# Designing a minibinder for RimM

The target is ribosome maturation factor RimM from Thermodesulfobacteriales.

Target sequence: MAVGKITRPHGLKGEVRVLPFLSNRELLKELPRFFLQKEGEEILIPISVREAPGGRDFLFRFEGIEDVEIAEGLRGRVLYAEVSDFPELEEGEFYYFQIEDLPVKTEAGEILGRVKGVMPVGPYDLLEVETKEGQSFYLPMVEEVILEINLDEGYVLVRPTPGLIESQI

Starting minibinder: PTEVEFEGFTFDLEDLEPVPLFEDEDGNRILTYPIYDEPTDYAFILNVREELDEDGNPDYELLFGVLFDYSQQ

Predicted complex (target, then binder):
């Protein structure tokens, strides 16, 4: 399962900046290993993690990644984790893949579409919603707009700012 | 102009990466810009039309903007 992305090297000693795909970013620090493919043998073992300066991402060091030249080879790679390695989530927490294909509805019960995915854009995320006509629009994943993510019943409840969707389709 | 104004802020969109949405009837790109302003902790969504002028330079028109105070999240 995709849990983050290596965006760029940091410094000269092999640190990389990792953008988490988790609602609670701190959970990324609890994963014991990452795979570089959804199904594959390439593994990265984290040896340290710290908060990235000026952002909400993390700086990771991995075994065998000792300089910036090696770290540059990791740019743009998606990090995967096995389900068995996932920490137990607290109430209201989710992994991005858990909400894919869920119906997106308003408080009035109107179905706007389905979750196509979550796009991390740094400190906050965008929810990509695909309409039944195949158009996409984006909602900021903030408390004013995303009212509830209900995994048990299988929906995302939203209150889009008036004009927000209309300006995108 | 490559700059747009919203809520007293000025954004130079040429330096930012948009999310493309679609093209209008005239072939102009419609784009969404998710922006985070670190000093204020404000999150912006700016939806714009990109039109190329006679010289091929972009000219942006703000279609919709919204601001959220992310410090309250």
């Amino acid at each position: 399962m995709a849990v983050g992305k290596i965006t760029r090297p940091h410094g000269l000693k092999g640190e990389v900046r990792v953008l988490p795909f988790l609602s609670n970013r701190e959970l990324l620090k609890e994963l014991p290993r990452f795979f570089l493919q959804k199904e594959g043998e390439e593994i990265l073992i984290p040896i340290s993690v710290r908060e990235a300066p000026g952002g909400r991402d993390f700086l990771f060091r991995f075994e065998g990644i000792e300089d910036v030249e090696i770290a540059e080879g990791l740019r743009g790679r998606v990090l995967y984790a096995e389900v068995s390695d996932f920490p137990e989530l607290e109430e209201g927490e989710f992994y991005y893949f858990q909400i894919e294909d869920l119906p997106v509805k308003t408080e009035a019960g109107e179905i706007l579409g389905r979750v196509k995915g979550v796009m991390p854009v740094g400190p906050y995320d965008l929810l990509e919603v695909e309409t039944k006509e195949g158009q996409s629009f984006y909602l900021p994943m903030v408390e004013e707009v995303i009212l509830e993510i209900n995994l048990d019943e299988g929906y995302v409840l939203v209150r889009p700012t008036p004009g927000l969707i209309e300006s995108q389709i | 102009p490559t700059e747009v104004e919203f809520e007293g802020f000025t954004f130079d969109l040429e330096d930012l990466e948009p999310v493309p949405l679609f093209e209008d009837e005239d072939g102009n790109r419609i784009l969404t810009y998710p922006i985070y302003d670190e000093p204020t902790d404000y999150a912006f969504i700016l939806n714009v039309r990109e039109e190329l002028d006679e010289d091929g330079n972009p000219d942006y028109e703000l279609l919709f903007g919204v601001l959220f105070d992310y410090s309250q999240q």

All structures and binding effects here are computed predictions, not measurements.

## The target's helix and loops

Round 1: Is the binder mutation N47H predicted to strengthen or weaken binding?

Result: Predicted to weaken it greatly, so the starting design remains the baseline. The binder's Asn47 hydrogen-bonds to Ser167 and rests against Gln168, both in a target helix. With histidine, the binder cannot be placed reliably; the ring may be too bulky here.

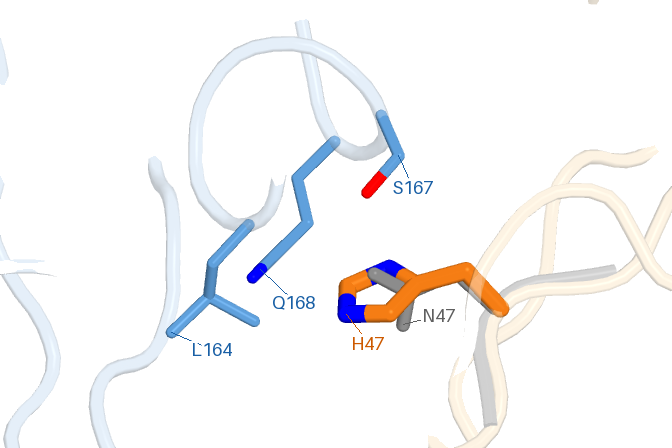
N47H near target Ser167 and Gln168, with the old side chain gray, the new one orange and target residues blue. Throughout, dashed lines are the polar contacts of just the one model drawn; the description keeps to bonds found in a majority of the models.

Round 2: Does Y36R enhance binding?

Result: No, predicted binding is sharply diminished. Tyr36, on a binder strand, lies against the target's loop residue Pro123. The variant has no dependable bound structure, but a flexible, charged arginine is plausibly a poor partner for proline's nonpolar ring.

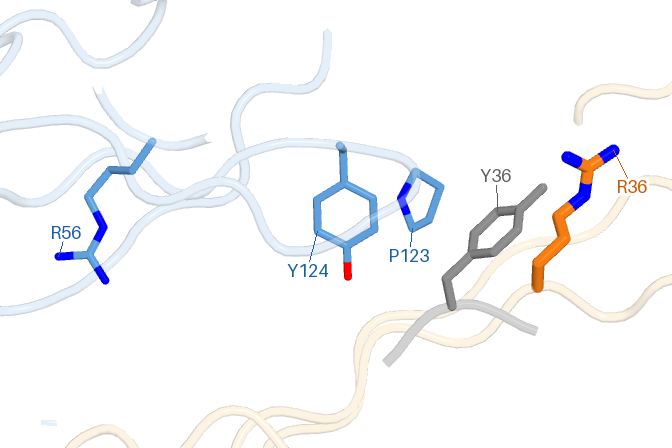
Y36R beside target Arg56, Pro123 and Tyr124.

Round 3: Is it true that Q73F would impair recognition of RimM?

Result: True, predicted recognition suffers. Gln73, at the binder's tip, hydrogen-bonds to target Glu144 and the backbone of Glu143. Phenylalanine instead makes a backbone hydrogen bond with target Met141 and reaches Ile146, Glu148 and Ile149. These gains apparently fail to repay the lost polar contacts.

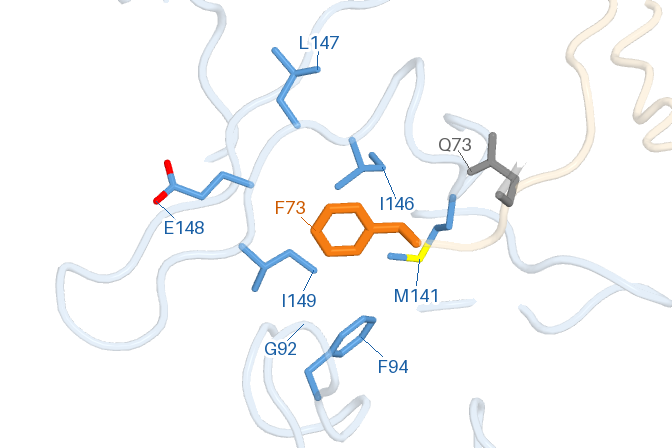
Q73F with target Met141, Ile146, Glu148 and Ile149.

Round 4: How does binding fare with P34F, Y36H, A43S and F64I together?

Result: Predicted binding is severely impaired. In the baseline, binder Pro34, Tyr36 and Ala43 meet the target stretch from Val121 to Leu126, while Phe64 covers the start of the target helix. No trustworthy complex emerges for the variant, and no single mutation can be blamed.

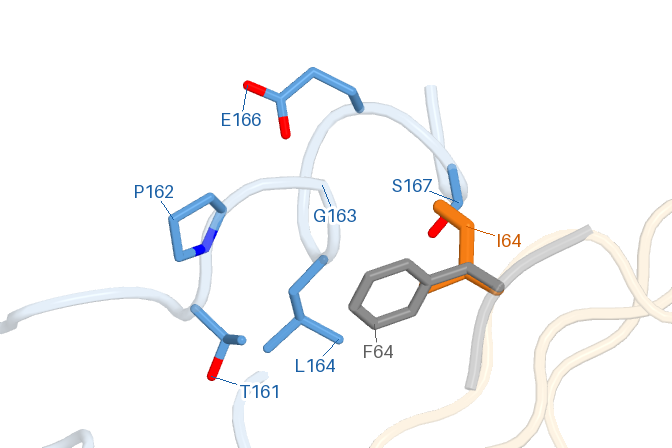
F64I near target Thr161, Gly163, Leu164 and Ser167.

## Along the binder's strands

Round 5: Should we expect F22R to strengthen or weaken binding?

Result: It is predicted to strengthen it, and F22R joins the baseline. The binder's Phe22 leans on target Gln168 and Ile169. Arginine still touches Ile169 and adds a hydrogen bond to its backbone. A phenyl ring cannot supply that bond, which probably explains the gain.

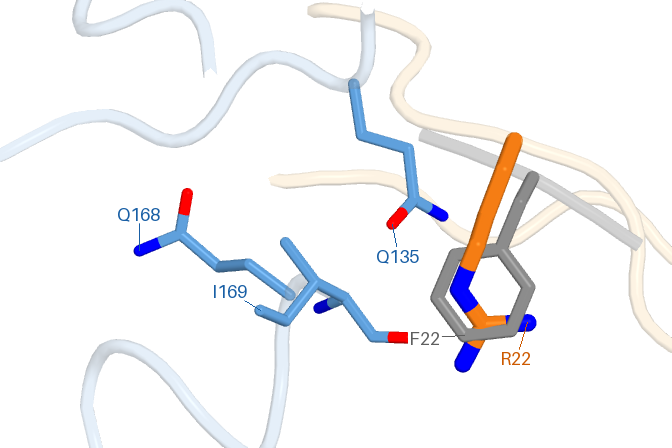
F22R beside target Gln168 and Ile169.

Round 6: Is binding enhanced by F68H?

Result: No, it is predicted to fall steeply. The binder's Phe68 nestles against a target loop at Pro140, Val142, Glu144 and Val145. The variant's placement is uncertain, but histidine is likely too small or too polar for this mostly hydrophobic patch.

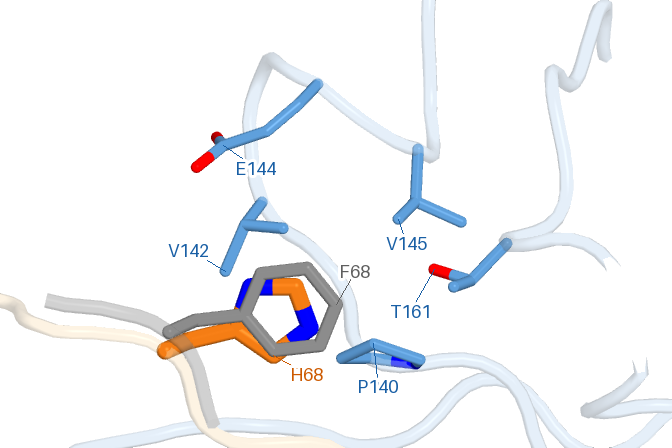
F68H among target Pro140, Val142, Glu144 and Val145.

Round 7: Would Y36L impair recognition?

Result: No, predicted recognition stays about steady, and the baseline keeps Tyr36. Leucine holds on to target Pro123 but loses Tyr124, while other contacts shift in both directions. Set beside the arginine result, this suggests that position 36 needs nonpolar surface more than an aromatic ring.

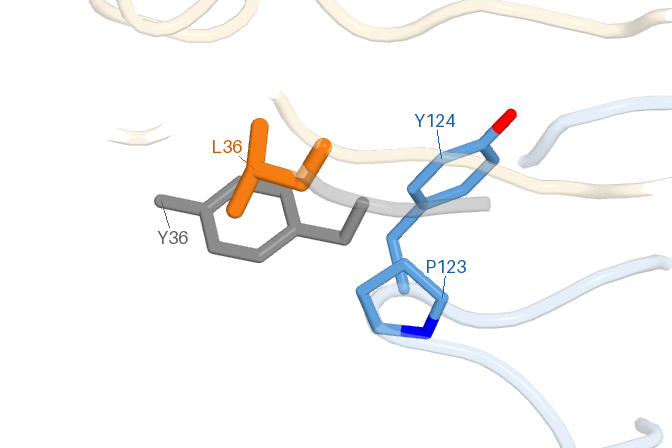
Y36L beside target Pro123 and Tyr124.

Round 8: What is the binding outcome of L21V?

Result: Impaired binding is predicted. Both leucine and valine at binder position 21 touch target Tyr138 and Gln168, so the contacts do not explain the decline.

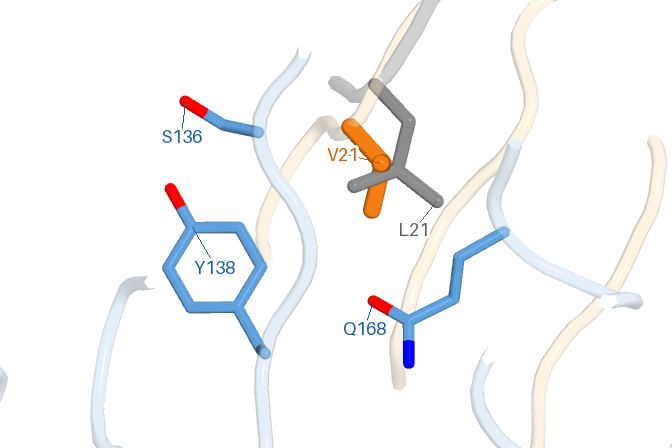
L21V near target Tyr138 and Gln168.

Round 9: Is L63S predicted to strengthen or weaken binding?

Result: Predicted to weaken it greatly, leaving no convincing bound arrangement. The binder's Leu63 only grazes target Ser167, hardly enough to account for this. Perhaps leucine supports the binder's own fold in a way that small, polar serine cannot.

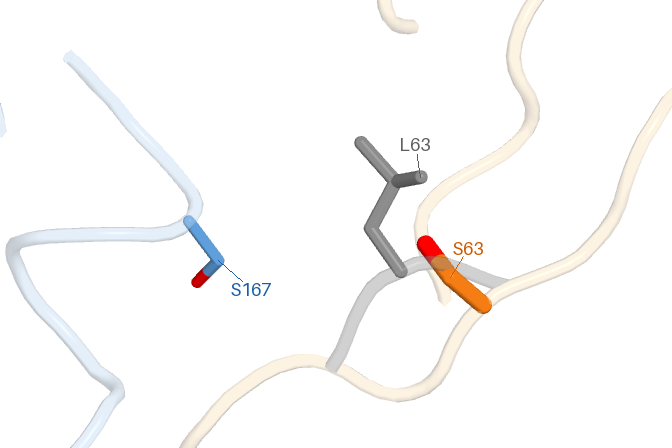
L63S near target Ser167.

## Around target Tyr124, Pro140 and Leu164

Round 10: Do L21V, A43N, Y70W and Q73Y together enhance binding?

Result: No, modelled binding is diminished. The binder's new Trp70 and Tyr73 both reach target Pro140 and Val142, and position 43 swaps target Tyr124 for Val121. The binder shifts, however: its Val21 has no lasting contact, and its Arg22 loses target Ile169. Gains in one area may cost contacts in another, though the individual effects cannot be separated.

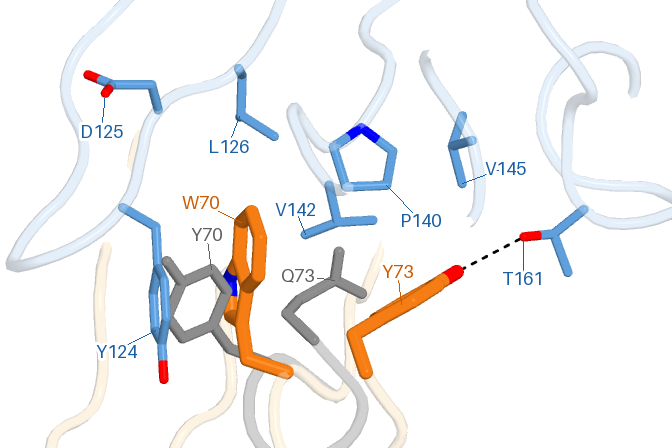
Y70W and Q73Y with target Tyr124, Pro140, Val142 and Thr161.

Round 11: Is it true that F64V would impair recognition?

Result: True, and the predicted loss is large. The binder's Phe64 spans target Pro162, Gly163, Leu164 and Ser167, whereas valine reaches only Gly163 and Ser167. A broad ring seems necessary to cover this junction of loop and helix.

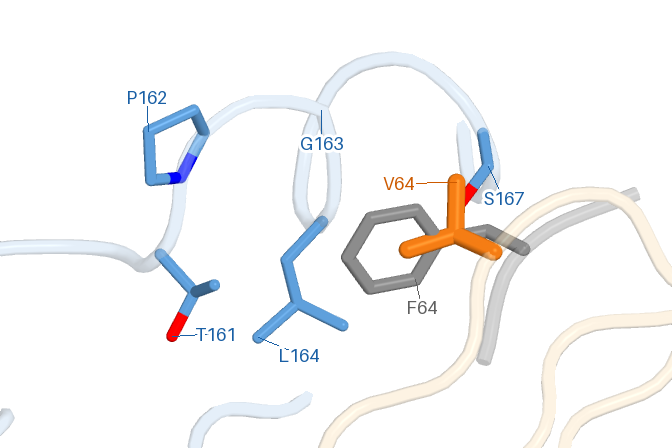
F64V against target Pro162, Gly163, Leu164 and Ser167.

Round 12: How does binding respond to F68V?

Result: Predicted binding is heavily impaired. Valine keeps target Pro140 but gives up Val142, Glu144 and Val145, and binder Tyr70 and Gln73 lose hydrogen bonds to the target backbone. Together with F68H, this suggests the patch needs both reach and hydrophobicity.

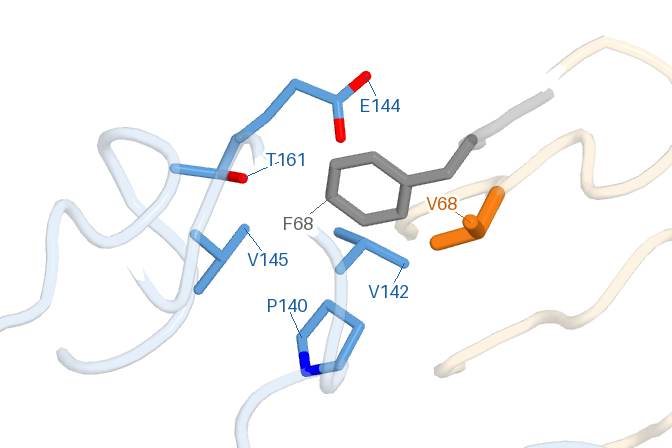
F68V among target Pro140, Val142, Glu144 and Val145.

## The binder's tail and helix-facing side

Round 13: Is Y70L expected to strengthen or weaken binding?

Result: Expected to strengthen it, so Y70L joins F22R in the baseline. Tyr70, in the binder's tail, touches target Pro123 and Tyr124 and hydrogen-bonds to the Pro123 backbone. Leucine drops that bond and merely brushes those residues and Val142. The contacts leave this improvement unexplained.

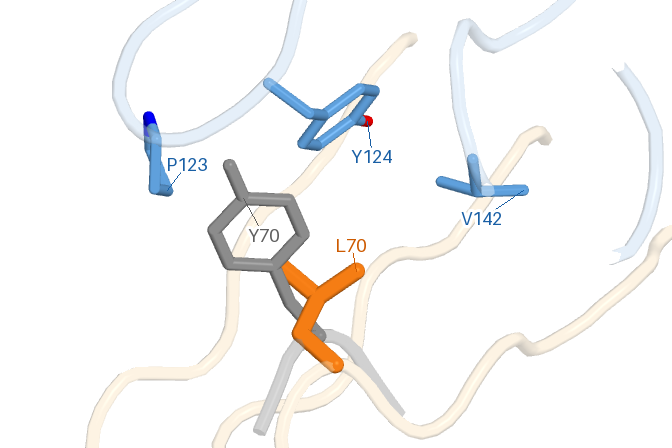
Y70L near target Pro123, Tyr124 and Val142.

Round 14: Is binding enhanced by combining P20K, I35F, N47T and F64Y?

Result: Yes, predicted binding is enhanced, and all four enter the baseline. Where binder Pro20 has no consistent partner, Lys20 hydrogen-bonds to the backbone of target Ser136 and lies against Tyr138 and Gln168, contacts that binder Leu21 gives up. The binder's Tyr64 keeps a ring against the helix and adds hydrogen bonds to the backbone of target Pro162 and Leu164, presumably through its hydroxyl.

Binder Phe35 preserves a backbone hydrogen bond to target Tyr124, and Thr47 preserves the bond to target Ser167. The added hydrogen bonds may drive the gain, but no mutation can be credited alone.

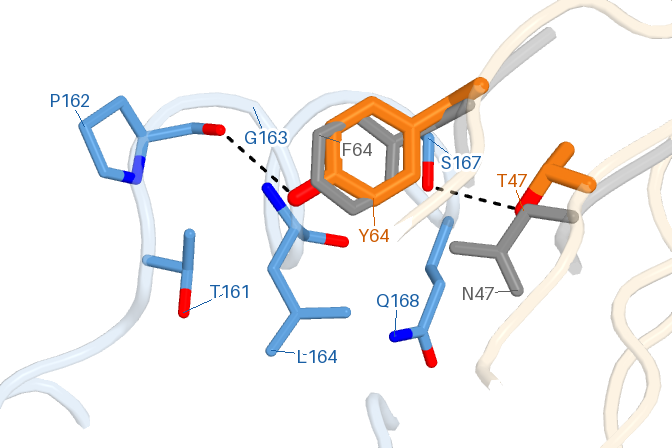
F64Y and N47T beside target Pro162, Leu164 and Ser167.

Round 15: Would T47Y impair recognition?

Result: Yes, recognition is predicted to be impaired, so Thr47 stays. Tyrosine loses the hydrogen bond to target Ser167 and only skims Tyr138, with the binder docked differently. As with histidine, a ring appears too large for this spot.

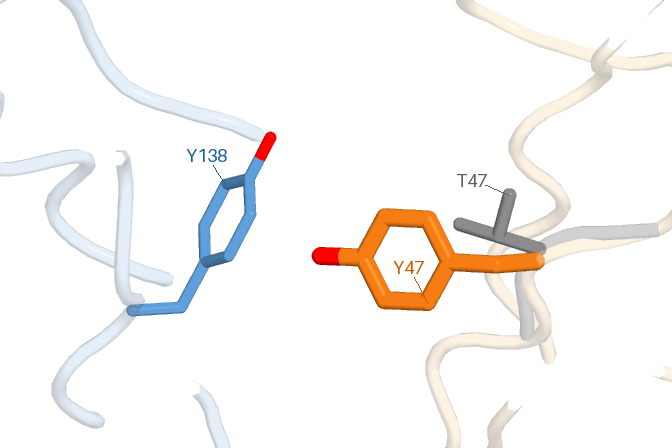
T47Y near target Tyr138.

## The whole interface

The best design comes from round 14 and carries P20K, F22R, I35F, N47T, F64Y and Y70L. Its predicted binding is far better than the starting design's, and its interface is modelled with confidence.

Final sequence: PTEVEFEGFTFDLEDLEPVKLREDEDGNRILTYPFYDEPTDYAFILTVREELDEDGNPDYELLYGVLFDLSQQ

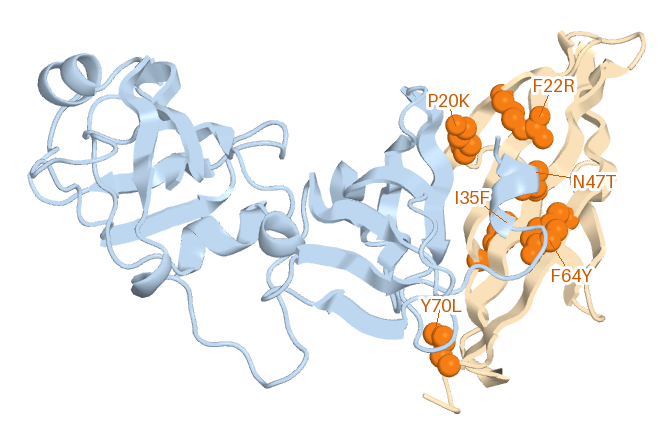
The final complex, with the target pale blue, the binder pale orange and mutated side chains as orange spheres.

The predictions favor large aromatic side chains at two binder positions: phenylalanine at 68 for the target's Pro140 to Val145 loop, and tyrosine or phenylalanine at 64 for the start of its helix. Position 47 suits a compact hydrogen-bonding residue facing target Ser167, and position 36 suits tyrosine or leucine against target Pro123, near where the backbones of binder residues 35 and 44 hold target Tyr124.

They also favor long hydrogen-bond donors that reach the target backbone: arginine at binder position 22 and possibly lysine at 20, tested only in combination. Leucine is preferred at 21, 63 and 70, and glutamine at 73. They argue against rings at 47 or 73, arginine at 36, serine at 63, and smaller side chains at 64 or 68.